# Substitutions in a nanobody against a plasmid stabilization protein

The surface this nanobody covers is formed by helices, an N-terminal strand and adjoining loops, where hydrophobic side chains lie among charged ones. It belongs to a plasmid stabilization protein from the bacterial candidate phyla. Every target–binder complex here is a computed model, and every binding outcome is predicted from those models rather than measured.

Target sequence: MKVVFHKNFKKQYKKLRKKQQDKFNEQLTVFLENPFSLLLGSHPLQGRYDGCRSINVGGDLRAIYEMAEKDVAYFIAIDTHSKLYSS

Starting nanobody (VHH): EVQLLESGGGEVQPGGSLRLSCAASGFAVSSGAMSWYRQAPGKQREWVSTILSDGSTAYAESVKGRFTISRDNAKNTLYLQMSSLRAEDTAVYYCARVIFGPLSGPQEGIIVWGQGTLVTVKP

Co-folded model of the target and the binder:
């Protein structure tokens, strides 16, 4: 499994508190081993993020990704659940 | 410097038990995910178990119900309690920690491995 980060994801990640960044890095460890692990709370998305999946990062923080190829995950956003579904 | 040192391997009869230890230095075992892997002769290294900073655990299906991952924060040590051992559990066991660099650079983590400890389940 390979992971690629969109510039938008990188920008959002940099705005997170250190503890939130650390939690994402921990979740990414699990993701690399099994992207569908129950520890991730993975589920598909609809609407704005159709074709993407969400994983939990802690609290209401979610990371959004899509499979670019069979074994490449492309992370596009990380933000609170409310902001991701707001519009 | 981050270092990991496994111990506790040895020979055991089928159905037996062993507890593996992984002494960590350079970081707290409780600060992030810690994992066990194993590699049987002639096979690829495979994931066995992970414990997260909050204590949540996950196991490979082949070891679920037989192996228990845990840690002792005061000793900065990760454990793998193995029971109901089978011949197919024979492998070198490694503890691991994934370290991620800045997301503006390389996009993949660097895995820190120990040297491994051999577990042999006699036929």
């Amino acid at each position: 499994m390979k992971v690629v980060f969109h510039k938008n994801f990188k920008k959002q990640y940099k705005k997170l508190r250190k503890k939130q960044q650390d939690k994402f890095n921990e979740q990414l460890t699990v993701f690399l081993e099994n992207p569908f692990s129950l520890l991730l709370g993975s589920h598909p998305l609809q609407g704005r993020y159709d074709g993407c999946r969400s994983i939990n990062v802690g609290g209401d923080l979610r990371a959004i990704y899509e499979m670019a190829e069979k074994d490449v995950a492309y992370f596009i956003a990380i933000d609170t659940h409310s902001k991701l579904y707001s519009s | 410097e981050v270092q990991l040192l496994e111990s506790g391997g040895g020979e055991v009869q089928p159905g037996g038990s062993l507890r593996l230890s992984c002494a960590a230095s350079g970081f707290a075992v409780s600060s992030g995910a810690m994992s066990w892997y194993r590699q049987a002769p002639g096979k690829q290294r495979e994931w066995v178990s992970t414990i997260l900073s909050d204590g949540s655990t996950a196991y490979a299906e082949s070891v679920k119900g037989r192996f228990t991952i845990s840690r002792d924060n005061a000793k900065n040590t990760l454990y793998l309690q193995m029971s109901s051992l089978r011949a197919e559990d024979t492998a070198v066991y490694y503890c691991a920690r994934v370290i991620f660099g800045p997301l503006s650079g390389p996009q993949e983590g660097i895995i820190v491995w120990g040297q491994g400890t051999l577990v042999t389940v006699k036929p």

Numbering runs sequentially along each chain, with no antibody scheme. Among the nanobody's binding loops, CDR1 (Ala33) and CDR2 (Ser53) initially hydrogen-bond to target Glu26, while CDR3 makes largely hydrophobic contacts. Framework Tyr37 and Trp47 meet target Glu33. Each variant is built from and compared with the baseline, the best design so far.

## Histidine in place of Thr50, tyrosine in place of Ala58

With these CDR2 substitutions, predicted affinity decreases. In the baseline, Thr50 hydrogen-bonds to target Glu33 and Ala58 rests against target Leu39. The rings may crowd this patch, but the variant cannot be placed reliably, so its contacts are unknown.

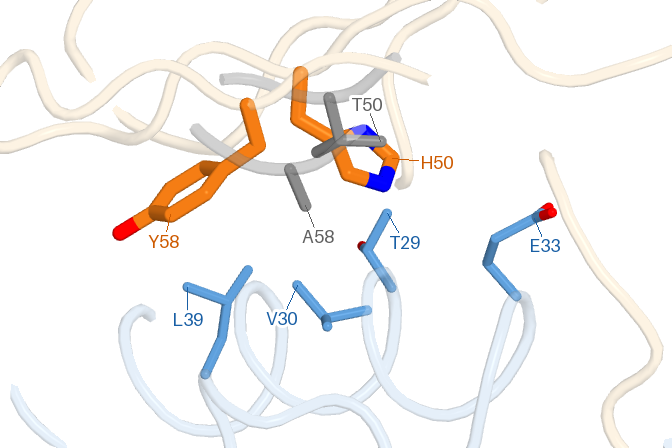
Histidine in place of Thr50 and tyrosine in place of Ala58 near target Glu33 and Leu39, with old side chains gray, new ones orange and target residues blue. These views use one predicted model apiece and draw its polar contacts as dashes; the discussion ignores those that don't recur across predictions.

## Arginine in place of Leu52, asparagine in place of Gln107

Predicted affinity decreases sharply. Leu52 in CDR2 normally lies against target Glu26 and Leu39, and Gln107 in CDR3 against target Phe5. A long, charged arginine may fit poorly, and asparagine has less reach than glutamine, but no dependable binding geometry emerges to check either idea.

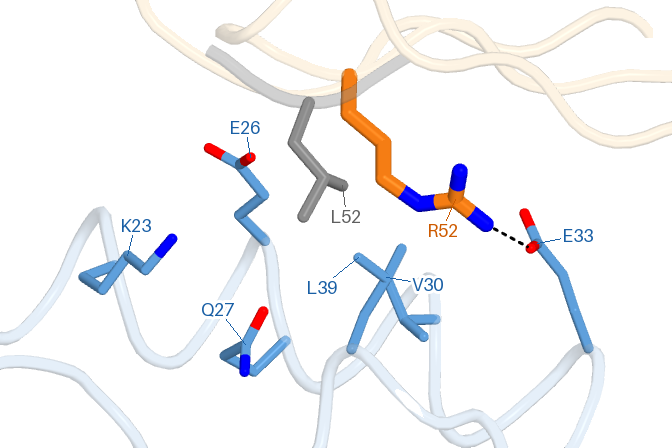
Arginine in place of Leu52, near target Glu26, Val30 and Leu39.

## Tyrosine in place of Phe100

This CDR3 substitution leaves predicted affinity about the same. Phe100 nestles among target Asn25, Leu28, Thr29 and Leu32, whereas tyrosine keeps only Asn25, hydrogen-bonding to its backbone. The nanobody shifts and loses contacts made by its Ala33, Val98 and Leu103, perhaps offsetting the new bond. The starting design remains the baseline.

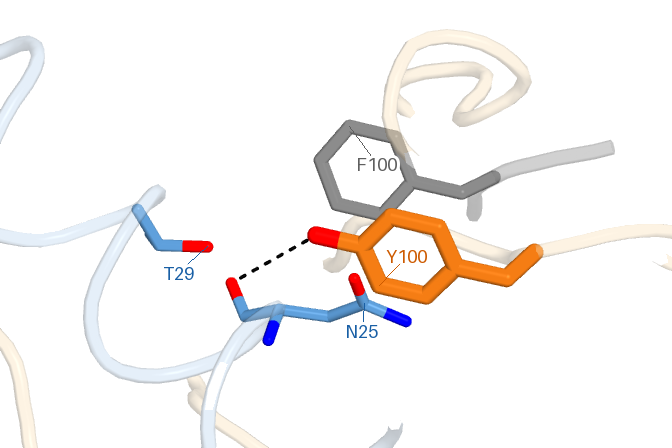
Tyrosine in place of Phe100 near target Asn25 and Thr29, with the old binder laid onto the new pose.

## Isoleucine in place of Leu52, alanine in place of Ser53, leucine in place of Phe100

Together these bring a large decrease in predicted affinity. Alanine lacks the hydroxyl that bonds to target Glu26, isoleucine changes the branching beside target Leu39, and leucine offers the helix less surface than phenylalanine. Any of these could matter, as the variant's placement is uncertain.

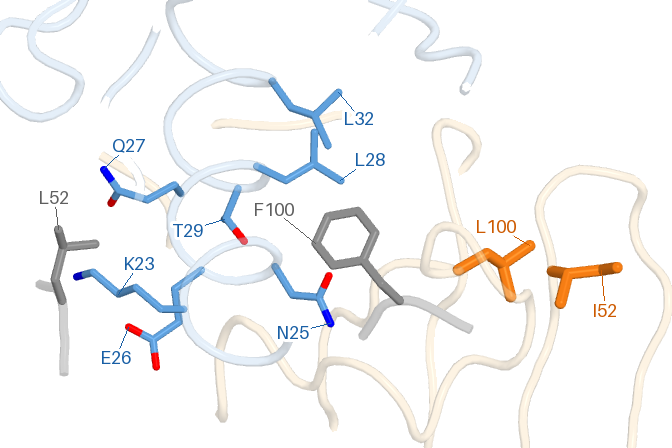
Leucine in place of Phe100 and isoleucine in place of Leu52, near target Glu26, Leu28 and Leu32.

## Arginine in place of Val98, threonine in place of Phe100, asparagine in place of Glu108

Predicted affinity increases greatly, and this CDR3 variant becomes the baseline. The substituted residues explain little directly. Arg98 only grazes target Thr29 and Leu32, where valine sat against Thr29, and Thr100 gives up the phenylalanine's contacts. Asn108 brushes target Lys2, Val3 and Leu32, where glutamate had no stable partner.

The nanobody shifts, however: its Asp54 forms a salt bridge with target Lys23, its Ala33 settles against target Glu26, and its Pro102 meets target Phe5. This repositioning may underlie the gain, which cannot be assigned to any one substitution.

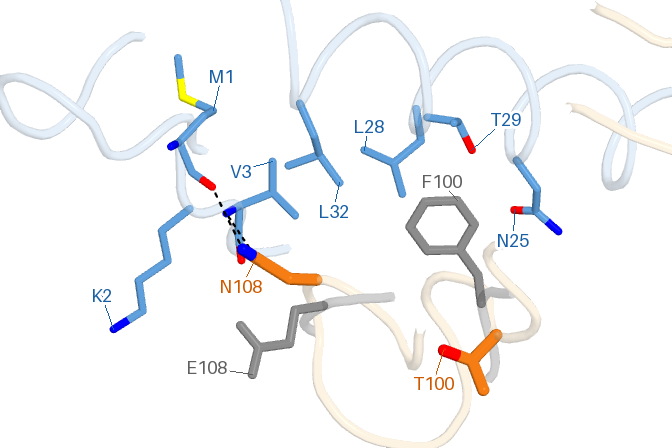
Threonine in place of Phe100 and asparagine in place of Glu108, near target Val3, Leu28 and Leu32.

## Isoleucine in place of Ala58

Here predicted affinity decreases. Alanine only skims target Ser37 and Leu39, while isoleucine presses against Val30 and Leu39. Yet binder Asp54 loses its salt bridge and binder Ala33 its close fit against target Glu26, suggesting that added bulk disturbs the seating elsewhere.

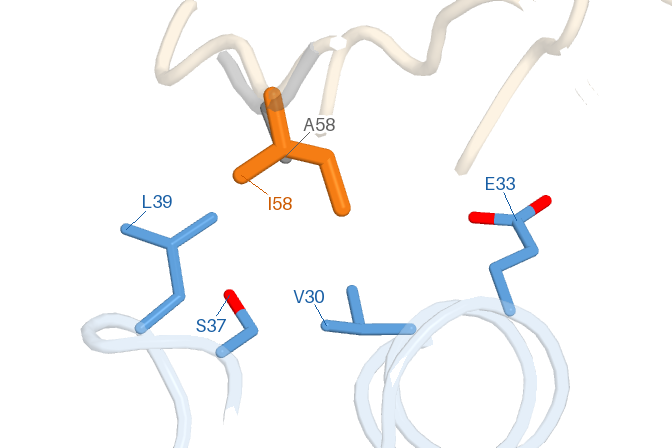
Isoleucine in place of Ala58, near target Val30, Ser37 and Leu39.

## Glutamate in place of Gly32, arginine in place of Ser53

The pair decreases predicted affinity steeply. In CDR1, Glu32 loses glycine's faint contact with target Glu26. Arg53 trades serine's side-chain hydrogen bond to Glu26 for a salt bridge and also reaches target Asp22. Binder Arg98 and Thr100 gain contacts, but the bridge to target Lys23 disappears. New contacts need not repay those they displace.

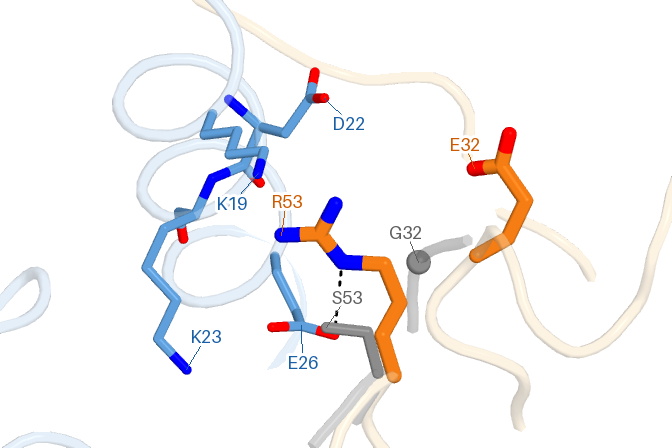
Arginine in place of Ser53 and glutamate in place of Gly32, near target Asp22, Lys23 and Glu26.

## Methionine in place of Leu52, asparagine in place of Thr57, glutamate in place of Pro102

Predicted affinity decreases greatly. In CDR2, Met52 adds target Gln27 to leucine's contacts, and position 57 stays peripheral. In CDR3, proline lies against target Phe5, Tyr13 and Phe24, whereas glutamate holds no lasting contact, plausibly because charge suits this aromatic patch poorly. Binder Leu103 and Asp54 also lose contacts.

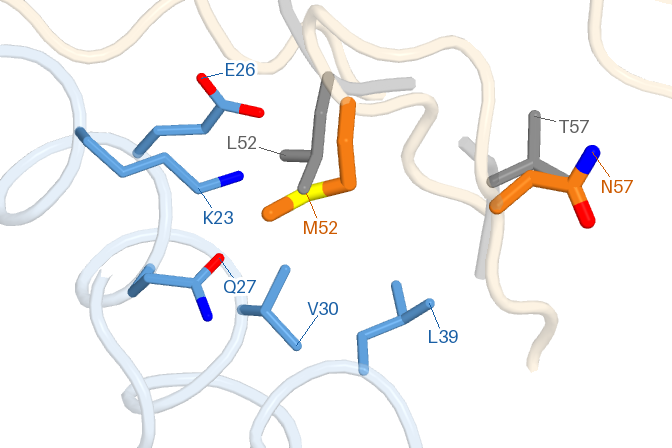
Methionine in place of Leu52 and asparagine in place of Thr57, near target Gln27, Val30 and Leu39.

## Asparagine in place of Gly101

Predicted affinity increases, and Asn101 is carried forward. Glycine lightly touches target Asn25, while asparagine has no consistent partner on the target. Its neighbors gain instead: Arg98 meets target Thr29 and forms a salt bridge with target Glu33, and Thr100 adds a hydrogen bond to target Asn25. Replacing flexible glycine may favor a better-fitting CDR3 shape.

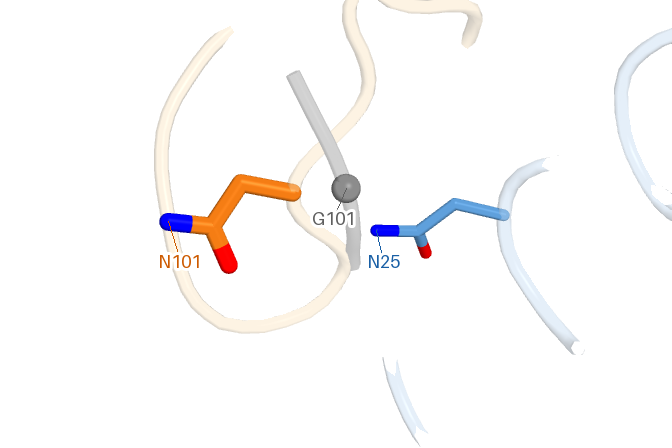
Asparagine in place of Gly101, near target Asn25.

## Phenylalanine in place of Thr100, isoleucine in place of Pro102

This pair increases predicted affinity and joins the baseline. Phe100 exchanges threonine's hydrogen bonds to target Asn25 for broad contact with Asn25, Leu28, Thr29 and Leu32. Ile102 keeps target Phe5 and Tyr13 but lacks proline's contacts with Phe9 and Phe24. Burying more of the helix may outweigh the losses, although neither substitution is tested alone.

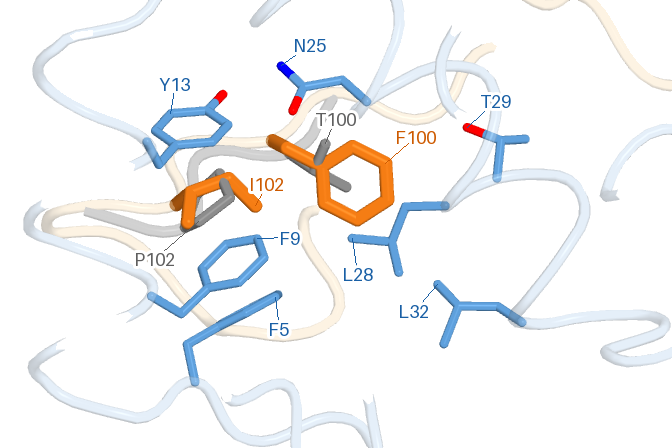
Isoleucine in place of Pro102 and phenylalanine in place of Thr100, near target Phe5, Tyr13, Leu28 and Leu32.

## Proline in place of Ile102, aspartate in place of Asn108

A decrease in predicted affinity follows. Proline regains target Phe24, but Asp108 loses asparagine's hydrogen bonds to the backbone of target Met1 and Val3. An amide can donate hydrogen bonds to backbone carbonyls and a carboxylate cannot, which may contribute.

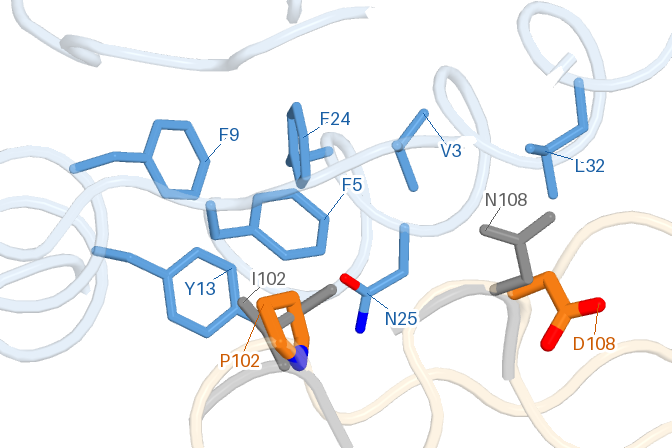
Proline in place of Ile102 and aspartate in place of Asn108, near target Val3, Phe5, Tyr13 and Phe24.

## Tyrosine in place of Phe100, alongside Asn101 and Ile102

Predicted affinity is essentially unchanged, and the baseline keeps phenylalanine. Tyrosine preserves the contacts with target Asn25, Leu28 and Leu32 and hydrogen-bonds to Thr29. That bonding may only repay the cost of taking the hydroxyl out of water.

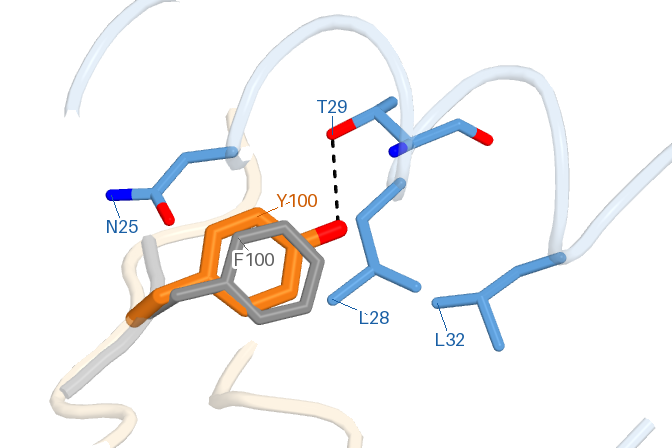
Tyrosine in place of Phe100, near target Asn25, Leu28, Thr29 and Leu32.

## Leucine in place of Arg98, histidine in place of Phe100, tryptophan in place of Asn108

These substitutions decrease predicted affinity sharply. Leu98 touches target Thr29 but cannot form arginine's salt bridge with Glu33, and the smaller, more polar His100 loses target Thr29 and Leu32. The bridge to target Lys23 also goes. Trp108 spreads over target Val3, Phe5, Leu28 and Leu32, apparently without compensating.

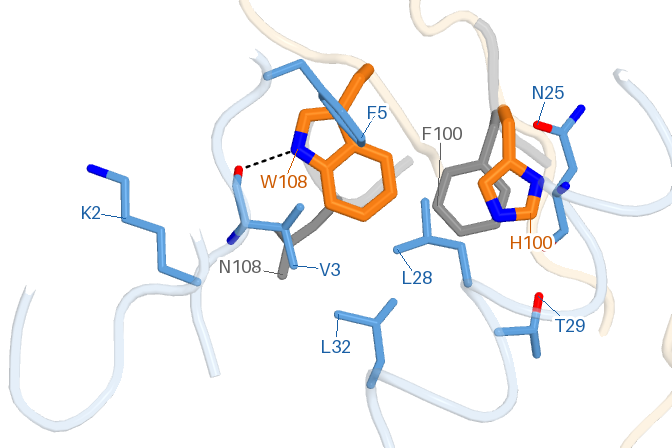
Histidine in place of Phe100 and tryptophan in place of Asn108, near target Val3, Phe5, Asn25 and Leu28.

## Tyrosine in place of Ala58, tyrosine in place of Arg98

Predicted affinity decreases by a wide margin. Tyr58 reaches target Val30 as well as Leu39, and Tyr98 lies against target Thr29 and Leu32. Target Glu33 gains hydrogen bonds from binder Ser35, Trp47, Thr50 and Tyr58, but the salt bridges to both Glu33 and Lys23 vanish. Neutral partners seem a poor exchange for these charge pairs.

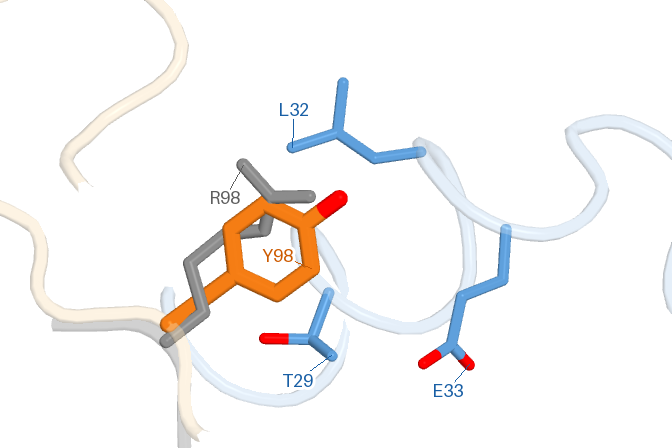
Tyrosine in place of Arg98, near target Thr29, Leu32 and Glu33.

## Leucine in place of Ser56, leucine in place of Gln107, phenylalanine in place of Asn108

With these hydrophobic residues, predicted affinity decreases. Leu56 in CDR2 sits more firmly against target Leu39 than serine does. However, Gln107 and Asn108 hydrogen-bond to the target's N-terminal backbone, and neither replacement stays in contact. That stretch appears to favor polar partners.

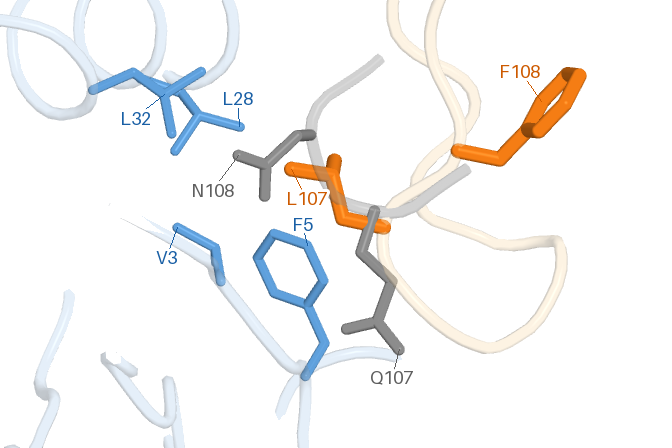
Phenylalanine in place of Asn108 and leucine in place of Gln107 near target Val3 and Phe5, with the old binder laid onto the new pose.

## Asparagine in place of Ser53, methionine in place of Ile102

The decrease in predicted affinity is large. Asn53 retains the backbone hydrogen bond to target Glu26 but loses the side-chain one. Met102 adds target Phe24, while neighboring Leu103 comes away from target Lys10 and Tyr13. Either disturbance could be responsible.

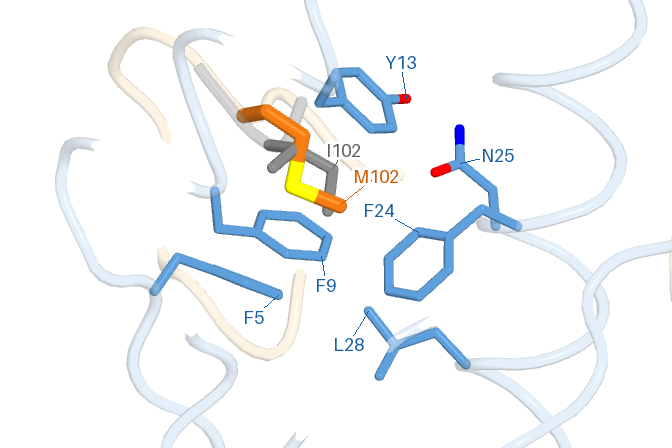
Methionine in place of Ile102, near target Phe5, Tyr13 and Phe24.

## Leucine in place of Ala33, valine in place of Thr57, phenylalanine in place of Leu103

Predicted affinity decreases steeply. All three positions keep their target partners, so their own contacts do not explain it. Target Glu33 gains hydrogen bonds but loses its salt bridge with binder Arg98 and its fit against binder Tyr37, perhaps because larger side chains alter the seating.

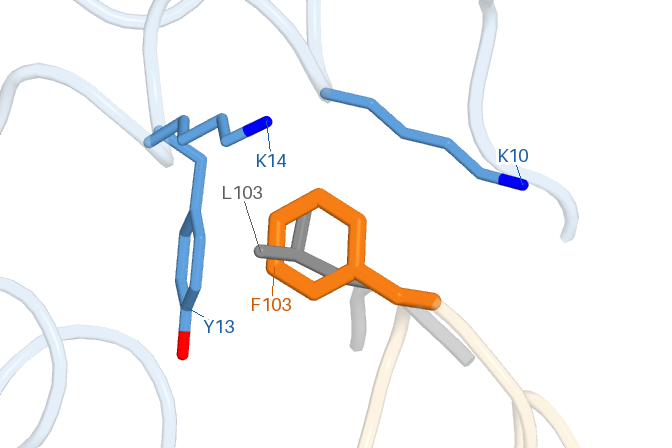
Phenylalanine in place of Leu103, near target Lys10, Tyr13 and Lys14.

## Tyrosine in place of Ala33, tyrosine in place of Ile102

This pair greatly decreases predicted affinity. In the baseline, Ala33 fits against target Glu26 and Thr29, and Ile102 against target Phe5 and Tyr13. Tyrosine may be too large at either site, but the modeled arrangement is too uncertain to tell.

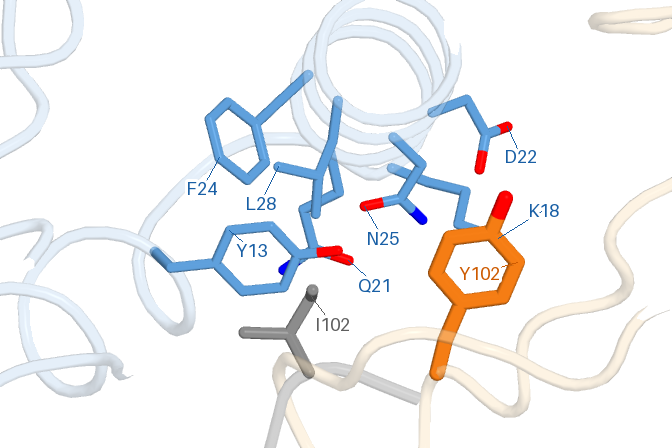
Tyrosine in place of Ile102 near target Tyr13, Phe24 and Asn25, with the variant laid onto the earlier design's pose.

## The resulting design

The best design overall: EVQLLESGGGEVQPGGSLRLSCAASGFAVSSGAMSWYRQAPGKQREWVSTILSDGSTAYAESVKGRFTISRDNAKNTLYLQMSSLRAEDTAVYYCARRIFNILSGPQNGIIVWGQGTLVTVKP

It carries arginine in place of Val98, asparagine in place of Gly101, isoleucine in place of Pro102 and asparagine in place of Glu108, with phenylalanine restored at position 100. Its predicted affinity is far above that of the start, and its interface is modeled with confidence.

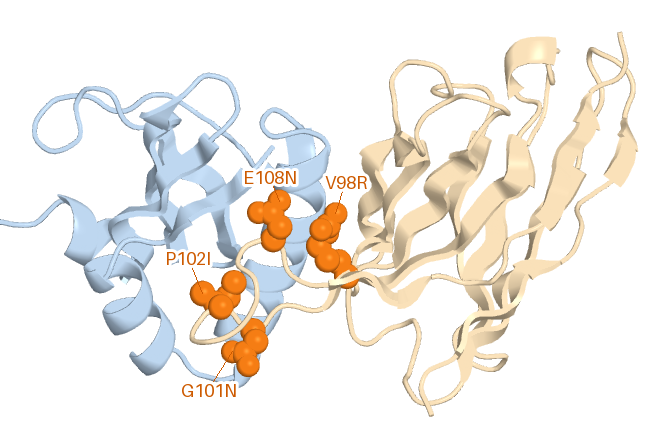
The whole final complex, with the target pale blue, the binder pale orange and side chains that differ from the start as orange spheres.

## What this target wants from a binder

The predictions favor a CDR3 with a hydrophobic center. Phenylalanine or tyrosine at 100 covers the helix around target Leu28 and Leu32, isoleucine at 102 meets target Phe5 and Tyr13, and leucine at 103 lies along target Lys10, Tyr13 and Lys14. Asparagine is preferred to glycine at 101, probably for loop shape.

Around this center, they favor matched polar groups: Arg98 and Tyr37 for target Glu33, Asp54 for target Lys23, Ser53 and the Ala33 backbone for target Glu26, and the amides of Gln107 and Asn108 for the target's N-terminal backbone. Binder Leu52 and a small Ala58 cover target Leu39.

The predictions disfavor variants with bulk at binder positions 33 or 58, charge at 52 or 102, or replacements for Ser53, Arg98 or the amides at 107 and 108, though most of this evidence comes from combined substitutions. Extra contact is generally a poor trade when it costs an existing salt bridge.